The target was a MaoC-like domain protein from Hyphomicrobiales, possibly one domain of a longer chain: MRRTISEGDSHQFNLLVTDIHPYVQDEMFARSEGIFGRRLIAGAFVFSAGLGLVATNCVNAFSYGYDKLRFIKPVFIGDTIYAVRTNMEKTPRYKELGLIRASYEIFKGEGELVLYCEHLQTVKYKNPADFIGKTEK

The starting design was an 83-residue minibinder: SNERVNELAQRLAAVLRKILAFDEFDEESEEFQQFVSEAKELLNQIAAGMLAAGGKIVLDPKIVKEIQEARRKLRKRGLHIFN

Here is the predicted structure of the unmutated complex.
């Protein structure tokens, strides 16, 4: 799923995740534009939107957190992004727990990597027999 | 749609309030971590929904204020959600 980022998306999202007053938030856009010569999208938006584009609907999973987060290249208003999630490791554990590590790569344009991270989550299944019949691969 | 994204934001506000209702922020508590994970997942869904709507989303100011207030209270107690 490829989506183009608008100024409106960035503004509305920042209302939820920043502690800066709305009128100062507009000045933040102006300052970042001056640094890069273009209107910059906050890394938090790129991160959340990219993960949301490829999110899985696993109801029995807990997010342990994110690892190796790197903001590789700037993203600007009008850029089109997409994300790729790839399973890297599945570690079985006792008591019906599994640990999953997946990489998230967020790209802009024709495959320019802009953000990388790894997501760690634990997966809990209710019945060991379900695990045997439902391999994680 | 604007209605779907604002519904997600309303759910995020509710989840943040449930996190605030904990007496202690025990990172080893499964129940506590479930709510924290749900809040982060809702934020991801909101961001994706904004992109899907092509820049046409306007969040309800009342819901925004509720989320901002909940986040301020959480930070005062040492929890920096969405950071």

The site combined helical, strand and loop segments of the target. Its nonpolar surface included Phe13, Leu15, Leu16 and Val17 on one helical stretch and Phe45, Ala49 and Leu53 on another, with Asp9, Gln12, Asp19 and Ser48 offering polar partners. The binder laid its second helix across this surface and reached the target's strand residues Phe62 and Ser63, while its third helix ran alongside target Leu15 to Asp19. All structures and outcomes here were predicted by computation, not measured, and real binding may differ. Each trial was compared with the parent sequence, meaning the best design up to that point.

In the first trial, A52E+I57V made the design a better predicted binder of the target. Binder Ala52, on the second helix, had only grazed target Arg3, and glutamate extended that light contact to Met1 and Leu53. In the following loop, binder residue 57 brushed target Gln12 as either isoleucine or valine. A negative charge near Arg3 could be favorable, but no salt bridge appeared, and the gain could not be assigned to either mutation. Both were carried forward.

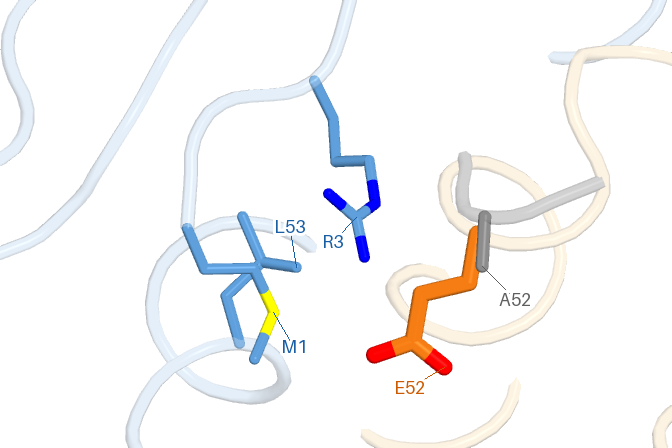
A52E beside target Met1, Arg3 and Leu53, with the old side chain in gray, the new one in orange and target residues in blue. Throughout, dashed lines are the polar contacts of just the one model drawn; some don't hold up in repeat predictions, and the text doesn't count them.

R71F, on the binder's third helix, greatly weakened predicted binding. Arg71 had formed a salt bridge with target Asp19, hydrogen bonded to the backbone of Val17 and Thr18, and packed against Val17. Phenylalanine kept only the packing, since its ring has neither a charge nor hydrogen bond donors. A new backbone hydrogen bond from binder Val57 to target Gln12 did not compensate. This edge of the site appeared to need arginine's polar tip, and Arg71 stayed.

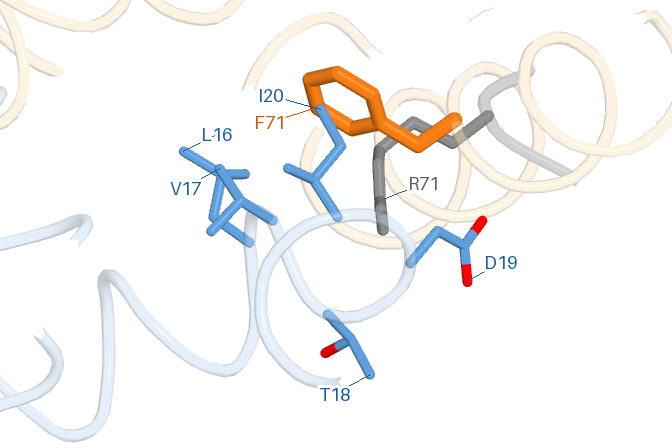
R71F with target Leu16, Val17, Thr18, Asp19 and Ile20.

With L42F, the modelled association seemed to hold. Binder position 42 lay on the second helix but made no lasting contact with the target as either residue. The larger ring presumably had nothing there to engage, and the parent sequence kept leucine.

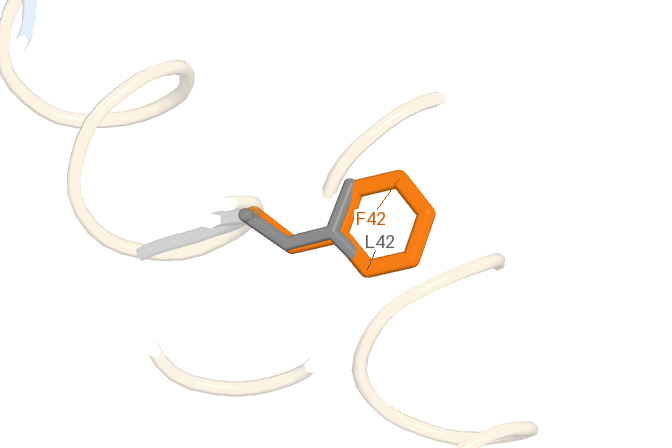
L42F, with no target residue close enough to be drawn.

When I67V was introduced into the parent sequence, predicted binding improved. This third-helix residue packed against target Leu16 both before and after, so the contacts did not explain the gain. Valine keeps isoleucine's branched, nonpolar character with one less carbon, and may simply have fitted more comfortably. The mutation was carried forward.

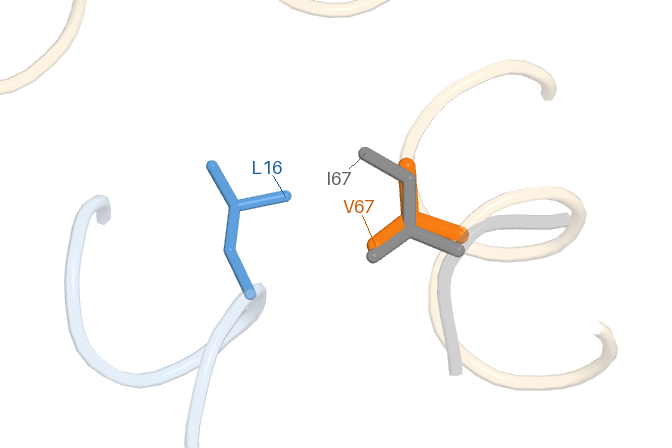
I67V against target Leu16.

The next trial, L51T, caused a sharp deterioration in computed binding. From the second helix, binder Leu51 had reached into a pocket formed by target Ile5, Phe45, Ala49 and Ile81 and bordered by Arg3 and Asp9. Threonine retained only Arg3 and Phe45. Being shorter and partly polar, it probably left the pocket underfilled. Binder Ser37 gained a hydrogen bond and packing at target Ser63, and binder Met50 met target Asp9, but these did not make up the loss. Leucine was kept.

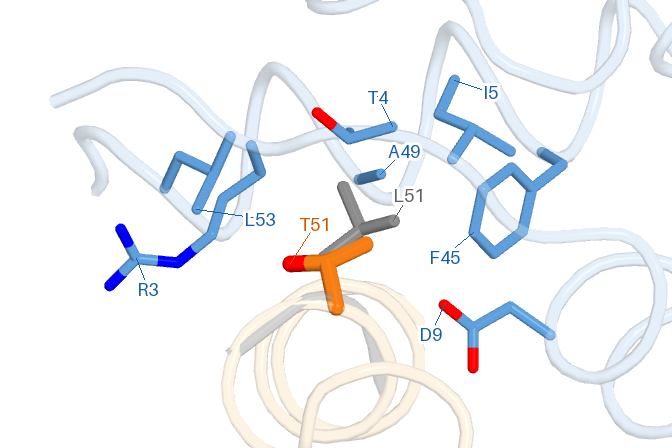
L51T among target Arg3, Thr4, Ile5, Asp9, Phe45, Ala49 and Leu53.

E41R+L59Y made the design a much poorer binder in the prediction. On the second helix, Glu41 had skimmed target Tyr66, whereas arginine found no regular partner. In the binder's loop, Tyr59 preserved Leu59's backbone hydrogen bond to target Gln12 and its packing on Gln12 and Leu16. The clearer changes were remote: binder Arg71 lost its salt bridge to target Asp19, and binder Glu30 and Gln33 left target Phe62, although binder Met50 gained target Asp9. Either the charge reversal or the bulkier ring might have disturbed the fit, and neither was retained.

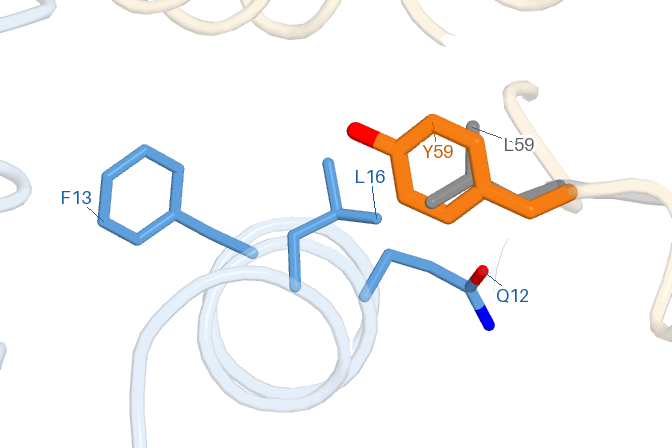
L59Y with target Gln12, Phe13 and Leu16.

E30K+L51N also weakened predicted binding severely, to the point that the binder could not be placed reliably. In the parent sequence, Glu30 on the second helix had rested on target Phe62, and Leu51 had filled the pocket around target Phe45. Asparagine's amide is poorly suited to a largely nonpolar cavity, so the earlier threonine result made position 51 the likelier cause. A contribution from Lys30 could not be excluded, and both mutations were dropped.

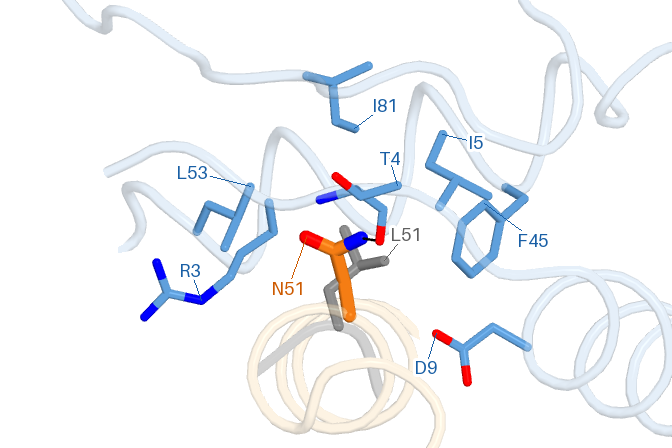
L51N among target Arg3, Thr4, Ile5, Asp9, Phe45, Leu53 and Ile81.

With M50Q+E52S, the computed association deteriorated badly, again leaving no trustworthy arrangement of the two chains. Binder Met50 had packed against target Gln12 and Phe13, while Glu52 had lightly touched target Arg3 and Leu53. Putting a polar amide against the Phe13 ring was a plausible cost, but serine also removed length and charge at position 52, and the trial did not separate these effects. The parent sequence was unchanged.

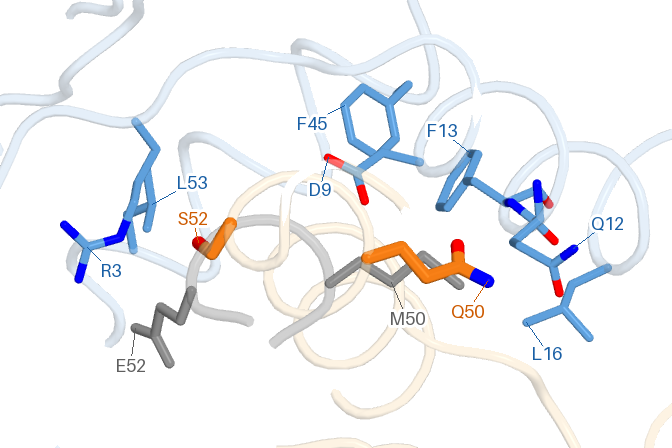
M50Q+E52S laid onto the earlier design's pose, with target Arg3, Asp9, Gln12, Phe13, Leu16, Phe45 and Leu53.

When E52W was introduced, predicted binding was greatly weakened. Tryptophan replaced glutamate's glancing contacts with real packing on target Met1 and Arg3. Binder Leu51 also gained target Leu53, and binder Ser37 hydrogen bonded to the target's Ser63 backbone, but binder Glu30 and Gln33 came away from target Phe62. A bulky ring at one end of the helix may have altered how the whole helix sat. More local contact did not mean a better design, and Glu52 stayed.

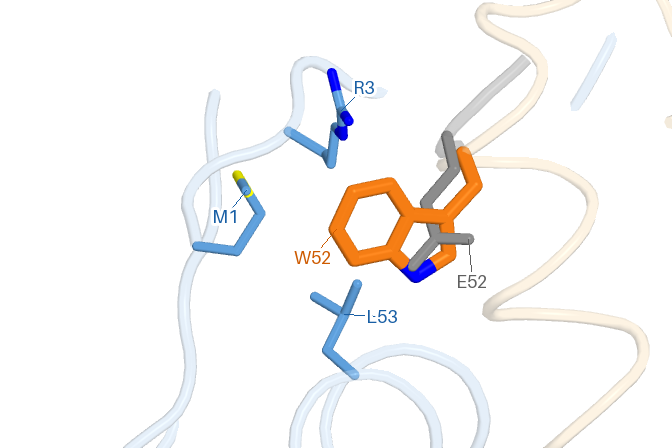
E52W beside target Met1, Arg3 and Leu53.

For V64A, modelled binding fell far below that of the parent sequence. Val64, on the third helix, had packed against target Leu15. With alanine the binder shifted its position, and residue 64 ended up only faintly touching target Glu33 and Ile35. Binder Glu30 and Gln33 lost target Phe62, and binder Asn44 lost its hydrogen bond to target Ser48. A lone methyl group was probably too small to hold this helix against Leu15, so valine was retained.

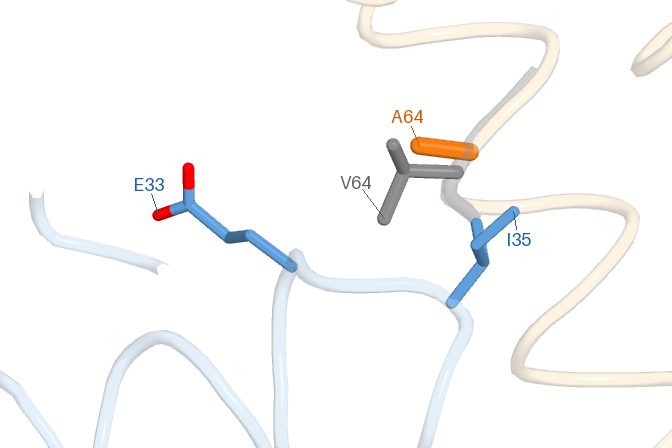
V64A near target Glu33 and Ile35, with the old binder laid onto the new pose.

Q34I gave an essentially equivalent predicted binder. Gln34, early in the second helix, had made only marginal contact with target Phe62, and isoleucine packed on the ring, as suits a nonpolar side chain. Binder Ser37 gained packing and a hydrogen bond at target Ser63, but binder Glu30 lost Phe62. The changes seemed to offset one another, and the mutation was not adopted.

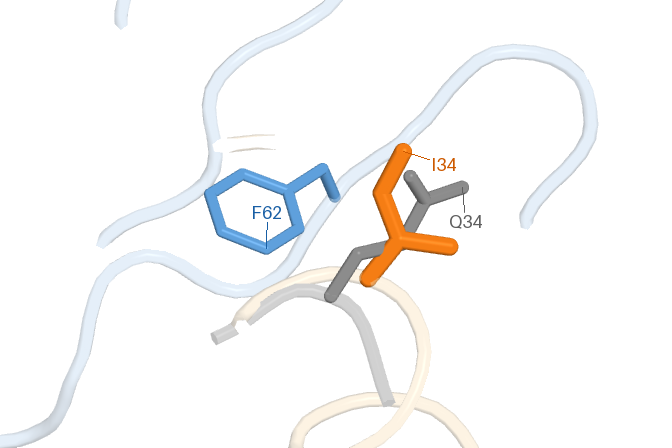
Q34I against target Phe62.

K40Q, in the middle of the second helix, strengthened predicted binding. Lys40 had made no persistent contact, whereas glutamine hydrogen bonded to target Ser48 and packed against target Tyr66. Binder Asn44 gave up its own bond to Ser48 and packed on the target's Leu51. Binder Ser37 engaged target Ser63, while binder Glu30 and Gln33 left target Phe62, which suggested that those Phe62 contacts were dispensable. A neutral amide, able to donate and accept hydrogen bonds, likely suited this partly enclosed spot better than a charged amine. Gln40 joined the parent sequence.

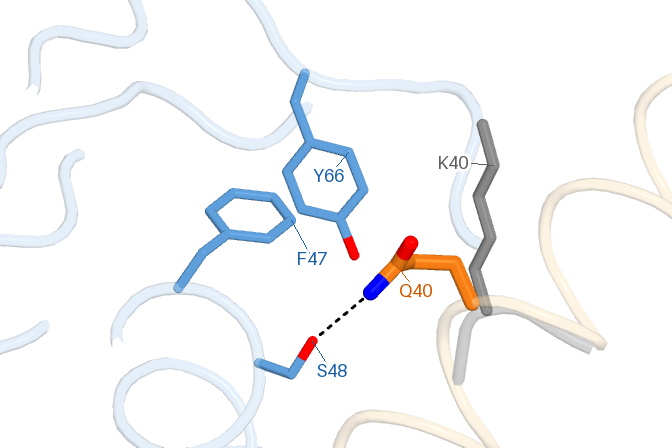
K40Q with target Phe47, Ser48 and Tyr66.

With V64T, the computed association appeared to hold. Threonine has nearly valine's shape and still packed against target Leu15. Elsewhere, binder Glu41 gained a hydrogen bond to target Tyr66 and binder Leu43 packed on target Leu16. Set beside the alanine result, this suggested that branched bulk mattered more at position 64 than a fully nonpolar surface. Valine remained in place.

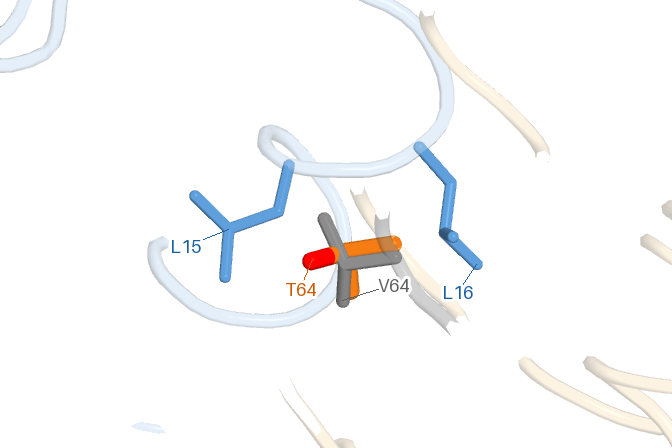
V64T beside target Leu15 and Leu16.

When E41N was introduced, predicted binding was left much as it was. In this parent sequence Glu41 only brushed target Ser63. Asparagine made no consistent contact, and binder Asn44 lost its packing on target Leu51. The negative charge at position 41 therefore seemed unnecessary, although this did not show whether arginine alone would be tolerated. Glutamate was kept.

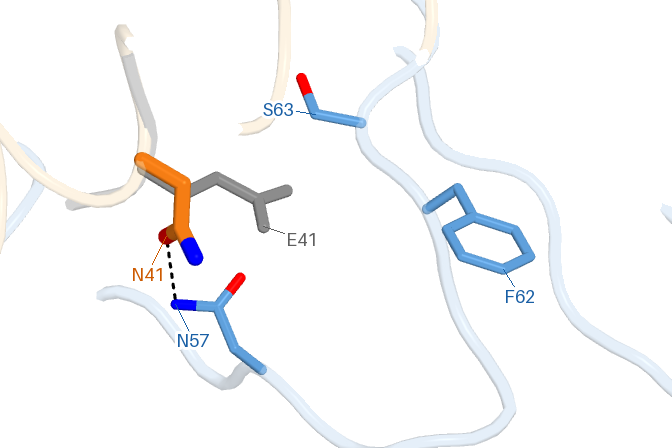
E41N near target Asn57, Phe62 and Ser63.

In the M50I trial, modelled binding held steady. Isoleucine preserved methionine's packing on target Gln12 and Phe13 and added Asp9. Either nonpolar shape apparently covered the Phe13 ring well enough, consistent with the suspicion about glutamine here without proving it. The parent sequence kept Met50.

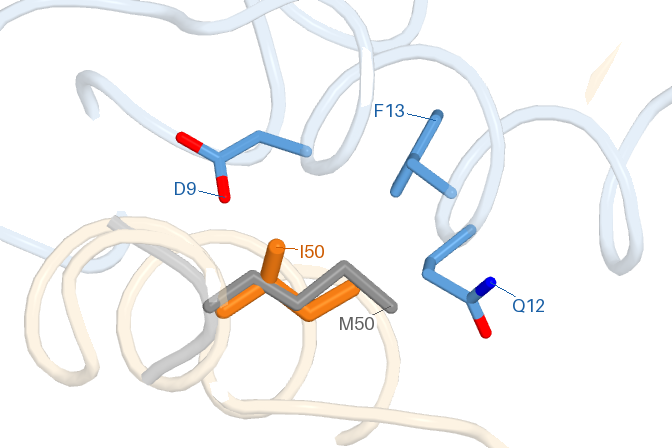
M50I with target Asp9, Gln12 and Phe13.

E52Q made the design an equivalent binder by prediction. Glutamine grazed target Arg3 and Leu53 just as glutamate had, while binder Asn44 lost its contact with target Leu51. Removing the charge at nearly constant size cost nothing evident, which argued against an important attraction to Arg3. Glu52 was retained.

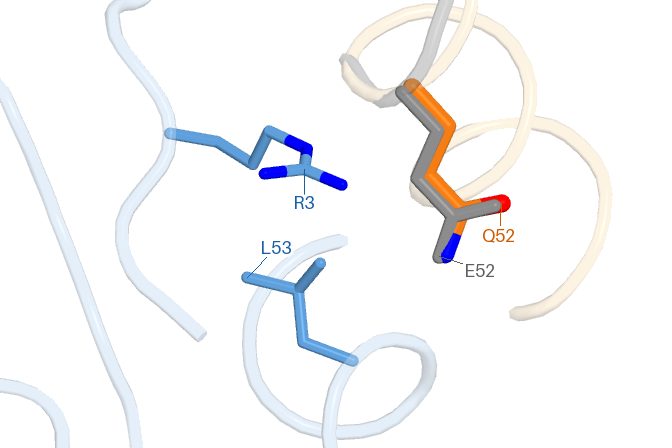
E52Q beside target Arg3 and Leu53.

The best design came from the twelfth trial and carried K40Q+A52E+I57V+I67V. It was predicted to bind far better than the start, with a confidently modelled interface: SNERVNELAQRLAAVLRKILAFDEFDEESEEFQQFVSEAQELLNQIAAGMLEAGGKVVLDPKIVKEVQEARRKLRKRGLHIFN

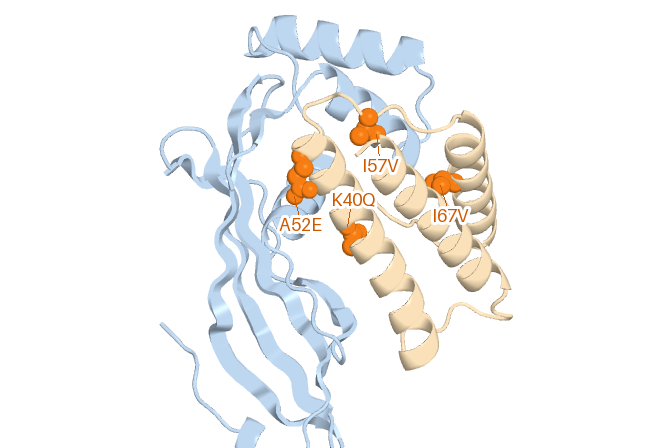
The final complex, with the target in pale blue, the binder in pale orange and the side chains that differ from the start as orange spheres.

Overall, the predictions favored a nonpolar core on the binder's second helix, supported by specific polar contacts. Leu51 filled the pocket around target Ile5, Phe45 and Ile81, and methionine or isoleucine at position 50 covered target Phe13. Binder Leu43, Ile46, Ala47 and Ala48 completed that face but were never varied. Glutamine was preferred to lysine at position 40, facing target Ser48 and Tyr66. On the third helix, the favored residues were valine or threonine at 64 against target Leu15, valine at 67 against Leu16, and arginine at 71 for the Val17 backbone and Asp19, which the untested binder Arg75 also engaged. Positions 34, 41 and 42 tolerated the single mutations tried, and position 52 accepted glutamate or glutamine. The predictions argued against a short polar residue at 51, alanine at 64, phenylalanine in place of Arg71 and tryptophan at 52. Glutamine at 50, serine at 52, lysine at 30, arginine at 41 and tyrosine at 59 remained suspect only as members of unfavorable pairs.